# Mutating a minibinder against a BolA family protein

The target, a BolA family transcriptional regulator from Pseudomonadota: MISAEIEARLRAELAPLELSIRDDSAQHAGHAGAREGGHFHVAVVSDRFTGLQRLARHRLVYHCLSDLMQRGIHALAIDARAPGEH

The starting design, a 92-residue minibinder: SSKEVLKQIAEILKEILKELGMPVELLIIAAKQAKGDKAFMMEFVFDVLEKSPKDYKRLLKLLKKHRQKKVREGNKDVAYDLKNMMNIVEAQ

Computed backbone of the complex, before any changes:
Amino acid sequence: MISAEIEARLRAELAPLELSIRDDSAQHAGHAGAREGGHFHVAVVSDRFTGLQRLARHRLVYHCLSDLMQRGIHALAIDARAPGEH
Amino acid sequence: SSKEVLKQIAEILKEILKELGMPVELLIIAAKQAKGDKAFMMEFVFDVLEKSPKDYKRLLKLLKKHRQKKVREGNKDVAYDLKNMMNIVEAQ
């Protein structure tokens, strides 16, 4: 499953303290159509985000998943926090 | 073909850079960073946003304009890739 691959990749690359992945594809299926691929929400806490602005954190997550972006991720919502952030 | 789609996307992105007043070299940089066609488009979006954060609305507007043109032309593959780029911009 693509969400398991997302999880494995993010654990390997970011060594997260917290990681949650939600497949939101059903919520978008009626409007987006089947050809658009999956919609995923990723919540991740990692020391790798310390000192990075939001855009740089999101870019880092996209880099971790770059080959998966070609194979079934259409949209990715990211909540990327450093330890101790709310 | 996927080569033809990528070629059309590259021409559109070149036009967008010109309209934003940004160097066409950003296209070359995105291509060198990329490991595949979707990665190329992703790298381009992030390069523009990092270099000119204030331009995110303009980038989104230009992507939407070109997508609408491709939809009218019946070019579904190019329109799909432009929509993916819009999704990345909107998520930032």
């Amino acid at each position: 499953m693509i969400s398991a691959e997302i999880e494995a990749r993010l654990r390997a690359e970011l060594a997260p303290l917290e990681l949650s992945i939600r497949d939101d594809s059903a919520q978008h299926a009626g409007h987006a159509g089947a050809r658009e691929g999956g919609h995923f929400h990723v919540a991740v806490v990692s020391d790798r985000f310390t000192g990075l602005q939001r855009l740089a954190r999101h870019r880092l997550v996209y880099h971790c998943l770059s080959d998966l972006m070609q194979r079934g991720i259409h949209a990715l919502a990211i909540d990327a926090r450093a330890p101790g952030e709310h | 073909s996927s080569k033809e789609v990528l070629k059309q996307i590259a021409e559109i992105l070149k036009e967008i850079l010109k309209e934003l007043g940004m160097p066409v070299e950003l296209l070359i940089i995105a291509a060198k960073q990329a490991k595949g066609d979707k990665a190329f488009m992703m790298e381009f979006v992030f390069d523009v946003l990092e270099k000119s954060p204030k331009d995110y609305k303009r980038l989104l507007k230009l992507l939407k304009k070109h997508r609408q043109k491709k939809v009218r032309e019946g070019n579904k593959d190019v329109a799909y890739d432009l929509k993916n780029m819009m999704n990345i911009v909107e998520a930032q």

## The site

One target helix presented Arg54, Leu55, His58, Arg59 and Tyr62, mixing positive charge with nonpolar and aromatic surface. Nearby, a target loop carrying His74 led into a strand running from Ala75 to Ile78. The binder faced this site mainly with its third and fifth helices.

All structures and outcomes here were computed, and none was confirmed by experiment. Each trial mutated the binder, starting from the best design so far, and was judged against that design.

## Trial 1: R67Y+K83D+A91D

Binder Arg67 and Lys83 had no stable target contacts, while Ala91 made a backbone hydrogen bond to target Arg54. Introducing the three mutations improved predicted binding, and all were kept.

Asp83 packed against and hydrogen-bonded to target His74. Asp91 retained the backbone bond, touched target Ala77, and added hydrogen bonds to His58 and the Ile78 backbone. Tyr67 made no lasting contact, so the aspartates seemed the likelier contributors, though neither was tested alone.

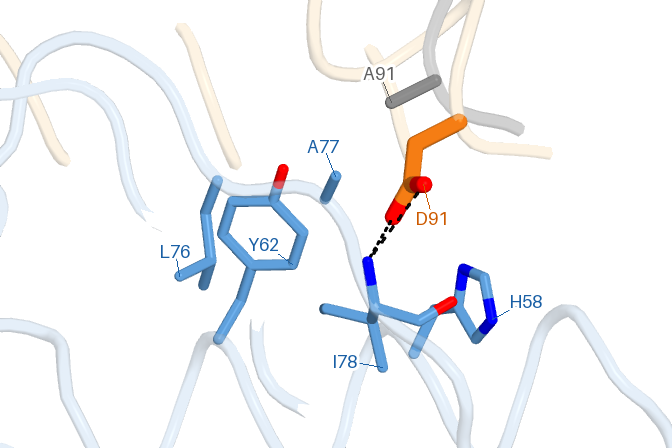
A91D, with the old side chain gray, the new one orange, and target His58, Tyr62, Leu76, Ala77 and Ile78 blue. In every panel, a dashed line is a polar contact in that particular model; the text follows the consensus of the predictions, so the two can differ.

## Trial 2: F46E

Phe46, in the binder's third helix, lay against target Leu55, His58, Arg59 and Tyr62. Carrying F46E, the binder was predicted to attach far less firmly.

No reliable pose emerged. Glutamate probably could not replace the ring's broad packing surface, and burying its charge would be costly even near an arginine.

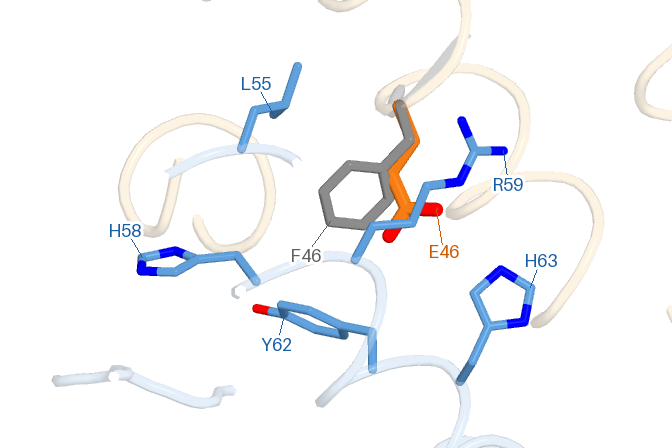
F46E laid onto the earlier pose, with target Leu55, His58, Arg59, Tyr62 and His63.

## Trial 3: F46E+L49F+N84F

Binder Phe46 covered the target helix, Leu49 touched target Leu55, and Asn84 hydrogen-bonded to the backbone of target His74. Under these mutations, predicted affinity fell steeply.

Again the binder could not be placed with confidence. F46E alone had done as much, and two added phenylalanines did not rescue it.

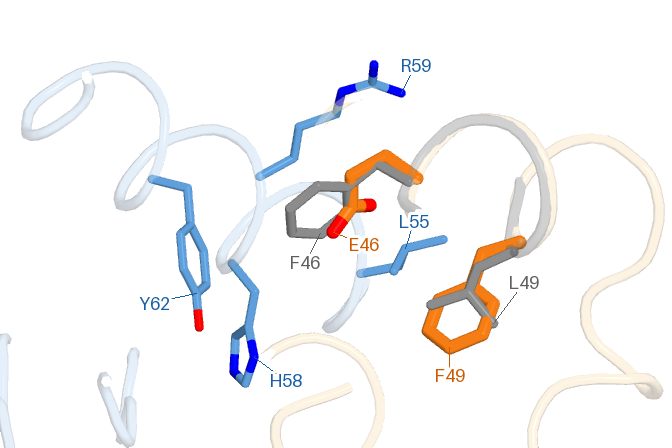
F46E+L49F laid onto the earlier pose, with target Leu55, His58, Arg59 and Tyr62.

## Trial 4: F46Y

This mutation added a hydroxyl to the binder ring resting on target Leu55, His58, Arg59 and Tyr62. The computed outcome was a less stable complex.

Tyr46 touched the same residues, so the contacts did not explain the loss. The hydroxyl may have shed water without finding a partner.

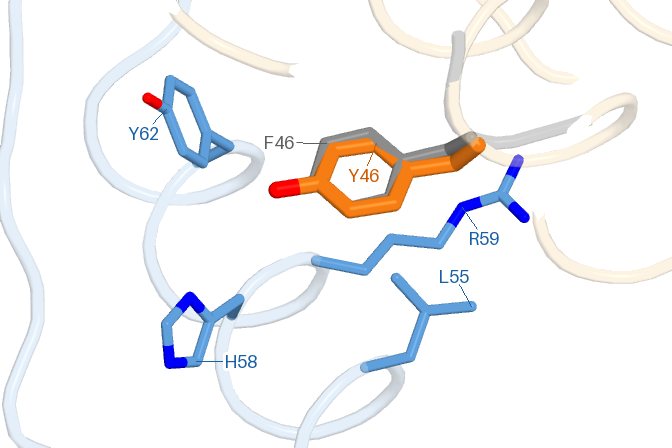
F46Y beside target Leu55, His58, Arg59 and Tyr62.

## Trial 5: D47L+Y80H

Binder Asp47 formed a salt bridge with target Arg59, while binder Tyr80 lay against target Glu36 and His74, hydrogen-bonding to the latter. With both mutations, the modelled binder held the target much less firmly.

Leu47 made no lasting contact, and binder Glu50 stopped packing against Arg59. His80 kept both neighbours but moved its hydrogen bond to Glu36. The missing salt bridge was a plausible cause, though the smaller ring could also have mattered.

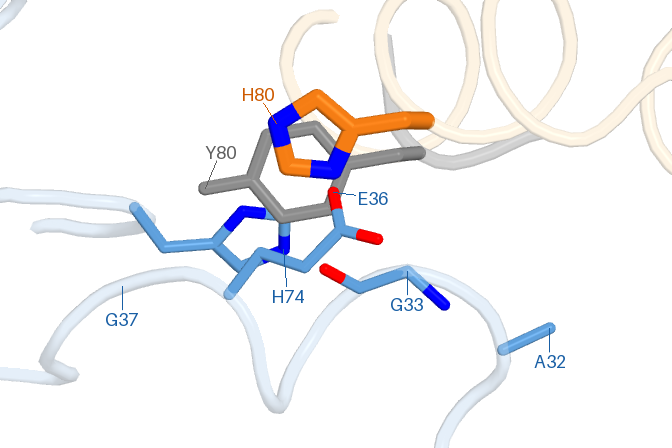
Y80H beside target Gly33, Glu36, Gly37 and His74.

## Trial 6: D91E

Asp91, ending the binder's fifth helix, contacted target Arg54, His58, Ala77 and Ile78. Introducing the longer glutamate gave essentially no shift in predicted binding, so Asp91 stayed.

Glu91 kept the Arg54 backbone bond and Ala77 packing but lost the hydrogen bonds to His58 and Ile78, suggesting that these were dispensable in this design.

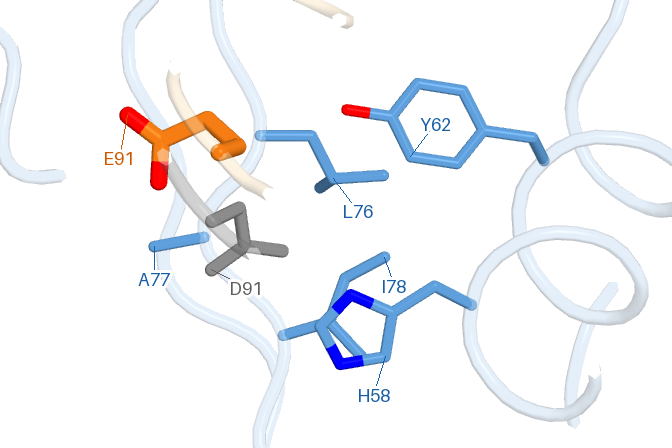
D91E beside target His58, Ala77 and Ile78.

## Trial 7: D91F

The same aspartate, which linked the target's helix and strand, became aromatic. Carrying D91F, the binder was expected to attach about as firmly, and the mutation was not adopted.

Phe91 rested on target Ala77 and made a backbone hydrogen bond to His58. Nonpolar contact may have offset the lost polar bonds.

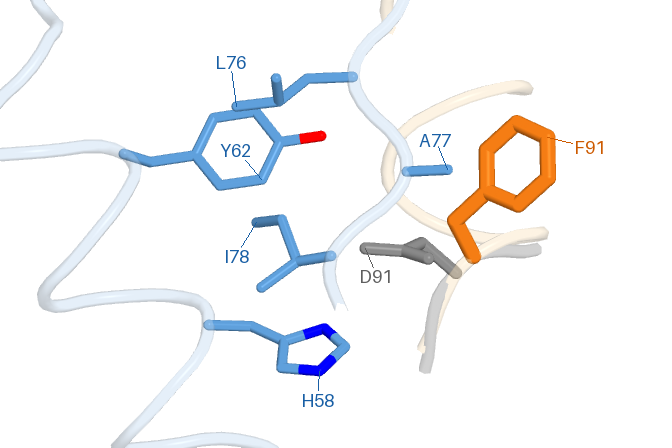
D91F beside target His58, Tyr62, Ala77 and Ile78.

## Trial 8: D37I

Asp37, in a binder loop, only grazed target Gln70. Under D37I, predicted affinity went up, and the mutation was carried forward.

Ile37 had no persistent target contact, and binder Glu50 lost its packing against target Arg59. The contacts left this gain unexplained.

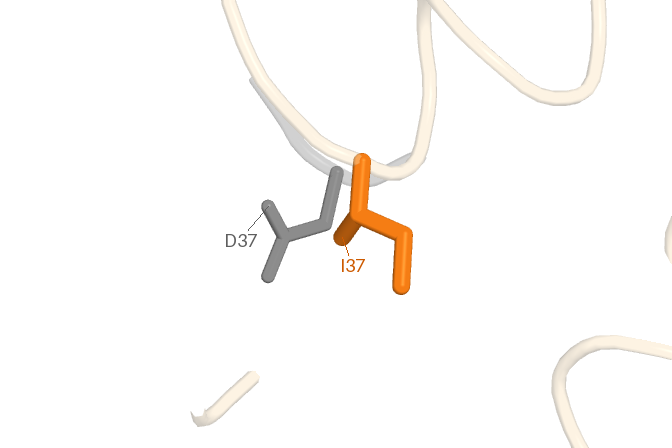
D37I, with no target residue close enough to draw.

## Trial 9: E50R

Binder Glu50 touched target Leu55 and formed a salt bridge with Arg59. Reversing its charge greatly destabilized the modelled complex.

Arg50 sat close to the like-charged Arg59. Binder Asp47 lost its own bridge to that arginine, and binder Leu49 left target Leu55. Repulsion probably disturbed the whole patch, outweighing a hydrogen bond regained between binder Asp91 and target His58.

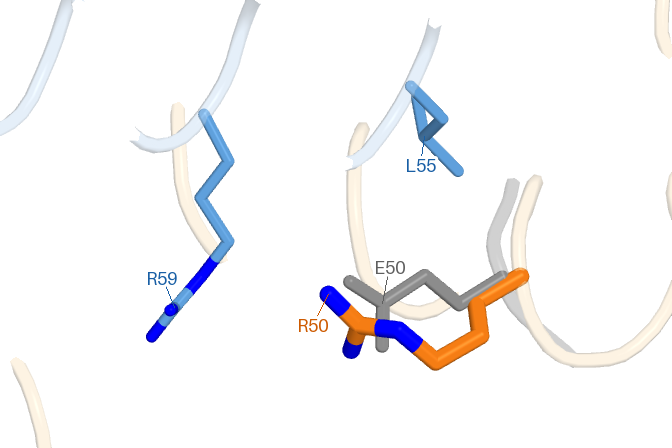
E50R beside target Leu55 and Arg59.

## Trial 10: D83S

Binder Asp83 both packed against and hydrogen-bonded to target His74. With D83S, the binder was predicted to hold the target less firmly.

Ser83 kept the bond but not the packing, and binder Met42 lost contact with target Met69. Contacts gained elsewhere did not compensate. Serine was perhaps too short to cover the histidine.

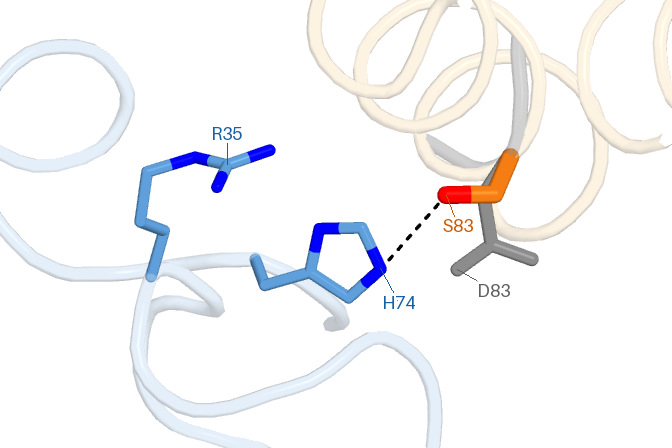
D83S beside target Arg35 and His74.

## Trial 11: Q92L

The binder's last residue, Gln92, lay against target Leu55 and His58, hydrogen-bonded to His58, and made a backbone bond to Arg54. Introducing leucine improved computed binding, giving a new best design so far.

Leu92 preserved the packing and backbone bond while giving up the His58 hydrogen bond. A nonpolar side chain probably suited the surface around Leu55 better than an amide.

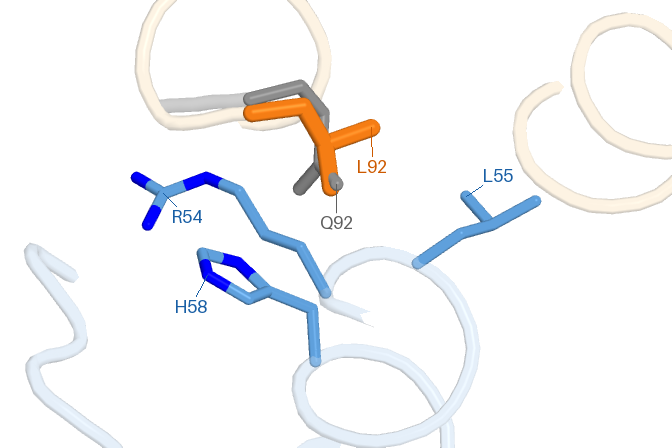
Q92L beside target Arg54, Leu55 and His58.

## Trial 12: D47V+D91A

Binder Asp47 paired with target Arg59, and binder Asp91 reached target Arg54, His58, Ala77 and Ile78. Carrying both mutations, the binder was expected to attach far less firmly.

Val47 lost the salt bridge, Ala91 kept only its backbone bond to Arg54, and binder Asn87 lost a hydrogen bond to the target's Leu76 backbone. As in trial 5, removing Asp47 was a likely but unisolated cause.

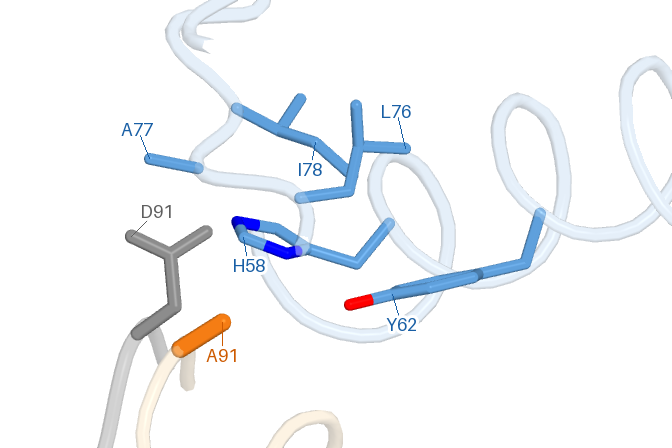
D91A beside target His58, Leu76, Ala77 and Ile78.

## Trial 13: D91F

Phenylalanine again replaced the aspartate spanning target His58 and the strand, now in a binder containing Ile37 and Leu92. Under D91F, predicted affinity went down.

Phe91 kept the backbone bond to target Arg54 and touched Leu76 and Ala77, but the binder's hydrogen bonds to the Leu76 and Ile78 backbones disappeared. The contrast with trial 7 suggested that tolerance depended on context, perhaps on the adjacent Leu92.

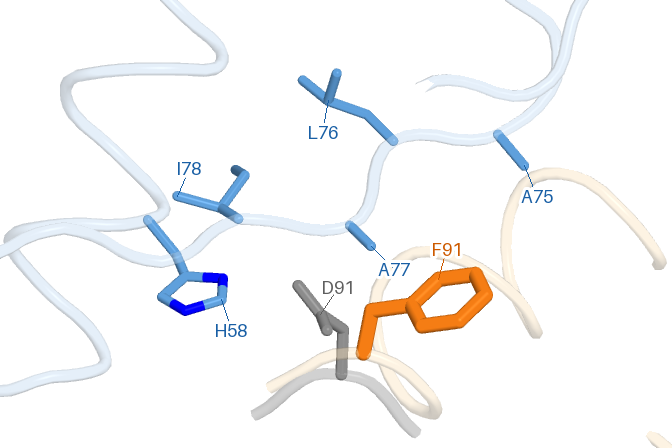
D91F beside target His58, Ala75, Leu76, Ala77 and Ile78.

## Trial 14: F46L+N87W+I88W

Binder Phe46 covered the target helix, Asn87 contacted target Ala75 and Leu76, and Ile88 touched target Tyr62. The computed outcome of replacing all three was a much less stable complex.

Leu46 reached only target Arg59 and Tyr62. Trp87 met target His28, His39 and Ala75, and Trp88 met target Tyr62 and Met69. The added reach apparently could not repay the packing lost around target Leu55 and His58, though no mutation was isolated.

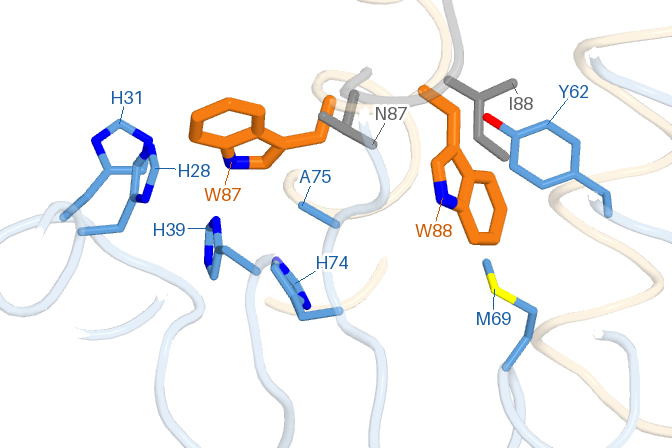
N87W+I88W beside target His28, His39, Tyr62, Met69 and Ala75.

## Trial 15: M42P+N84V

Binder Met42 lay against target Tyr62 and Met69, and binder Asn84 hydrogen-bonded to the target's His74 backbone. With this pair, the modelled binder held the target more firmly, and both mutations were kept.

Pro42 retained Tyr62, Val84 packed against His74, and binder Phe46 gained a backbone hydrogen bond to target Arg59, while binder Asn87 lost its bond to Leu76. Proline often disrupts helices, but here the pair may have let the binder settle differently. Neither could be credited alone.

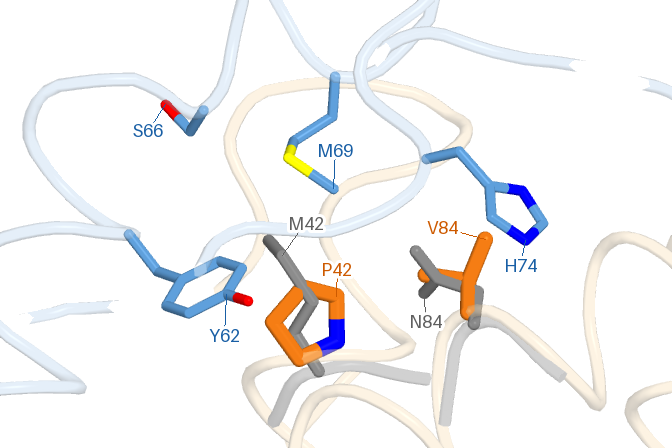
M42P+N84V beside target Tyr62, Ser66, Met69 and His74.

## Trial 16: D91V

Binder Asp91 still touched target His58 and Ala77 and bonded to Arg54 and Ile78. Introducing valine brought a decline in predicted binding.

Val91 retained only the Arg54 backbone bond, and binder Phe46 lost its backbone bond to target Arg59, although other contacts formed at Leu55 and Arg59. The short, branched side chain seemed unable to engage the strand.

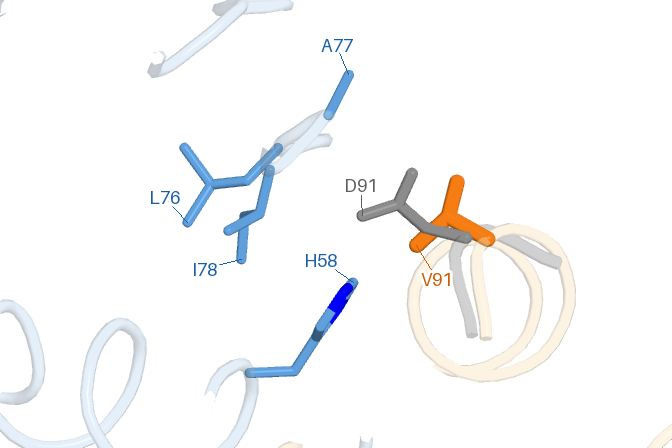
D91V beside target His58, Leu76, Ala77 and Ile78.

## Trial 17: D83H

Binder Asp83 lay against target His74 and hydrogen-bonded to it. Carrying D83H, the binder was predicted to attach with about equal firmness, and Asp83 remained.

His83 reproduced both interactions. Together with the serine result, this suggested that packing plus hydrogen bonding mattered more here than negative charge.

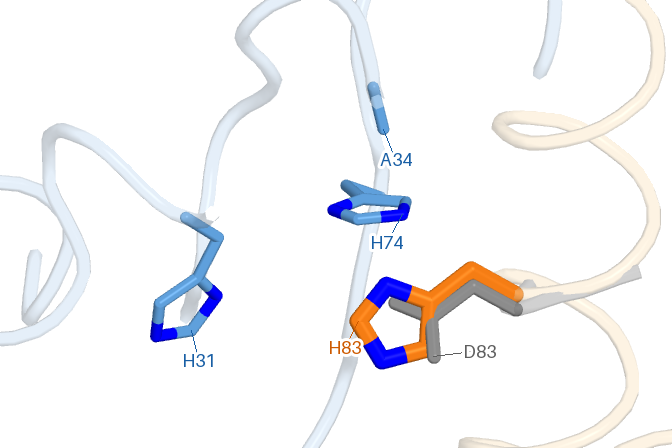
D83H beside target His31, Ala34 and His74.

## Trial 18: K35N+F46M+D47Y

Lys35, in a binder loop, brushed target His63, Ser66 and Asp67. Binder Phe46 covered the target helix, and Asp47 paired with target Arg59. Under the three mutations, computed affinity dropped sharply.

Asn35 had no stable contact, Met46 kept the ring's packing partners without its backbone bond, and Tyr47 hardly reached Arg59. Losing both the ring and the salt bridge probably hurt, in unknown proportions.

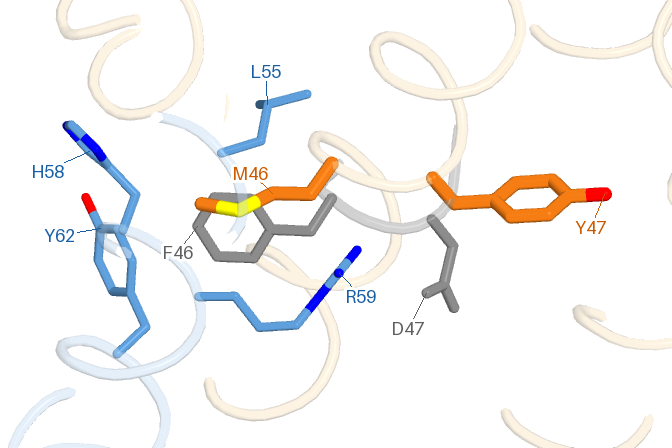
F46M+D47Y beside target Leu55, His58, Arg59 and Tyr62.

## Trial 19: K35R+L49F+I88Y

Binder Lys35 skimmed the surface around target Ser66, Leu49 grazed target Leu55, and Ile88 rested on target Tyr62. Enlarging all three strongly destabilized the predicted complex.

Arg35 packed against Ser66, Phe49 against Leu55, and Tyr88 against target Tyr62 and Met69. However, binder Phe46 lost its backbone bond to target Arg59, and binder Asp91 its packing against target His58. Extra bulk may have displaced better contacts.

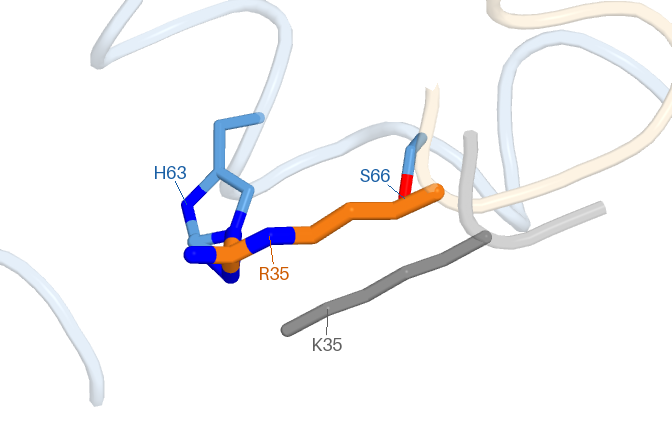
K35R beside target His63 and Ser66.

## The final design

The best design came from trial 15 and carried D37I+M42P+R67Y+K83D+N84V+A91D+Q92L. It was predicted to bind far better than the starting design, with a confidently modelled interface.

Its sequence: SSKEVLKQIAEILKEILKELGMPVELLIIAAKQAKGIKAFMPEFVFDVLEKSPKDYKRLLKLLKKHYQKKVREGNKDVAYDLDVMMNIVEDL

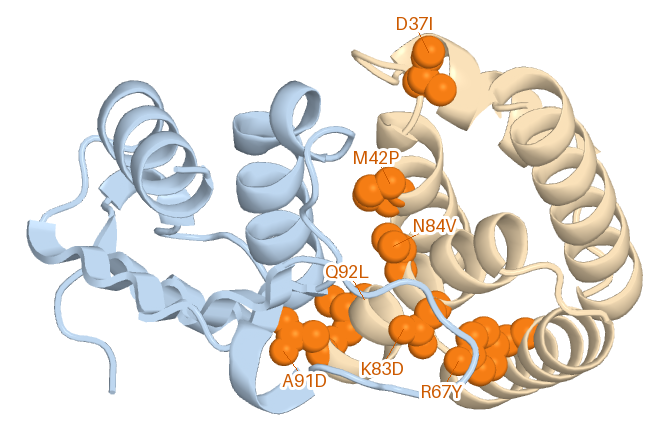
The final complex, with the target pale blue, the binder pale orange, and side chains changed from the start as orange spheres.

## What this target wanted

The predictions favored phenylalanine at binder position 46, lying across target Leu55, His58, Arg59 and Tyr62. Even tyrosine fared worse. Around the ring, binder Glu43, Asp47 and Glu50 formed salt bridges with Arg59, although Glu43 was never varied.

At target His74, the favored binder supplied Tyr80, a nonpolar Val84 (introduced together with Pro42), and a residue at 83 able both to pack and to hydrogen-bond, either aspartate or histidine. At the binder's end, nothing tried surpassed Asp91 against the target strand, and leucine was preferred to glutamine at 92.

The predictions disfavored an acid at binder position 46, a positive charge at 50, serine at 83 and valine at 91. They also went against every combination that removed Asp47 or put large aromatics at 49, 87 or 88, even when those rings made new contacts.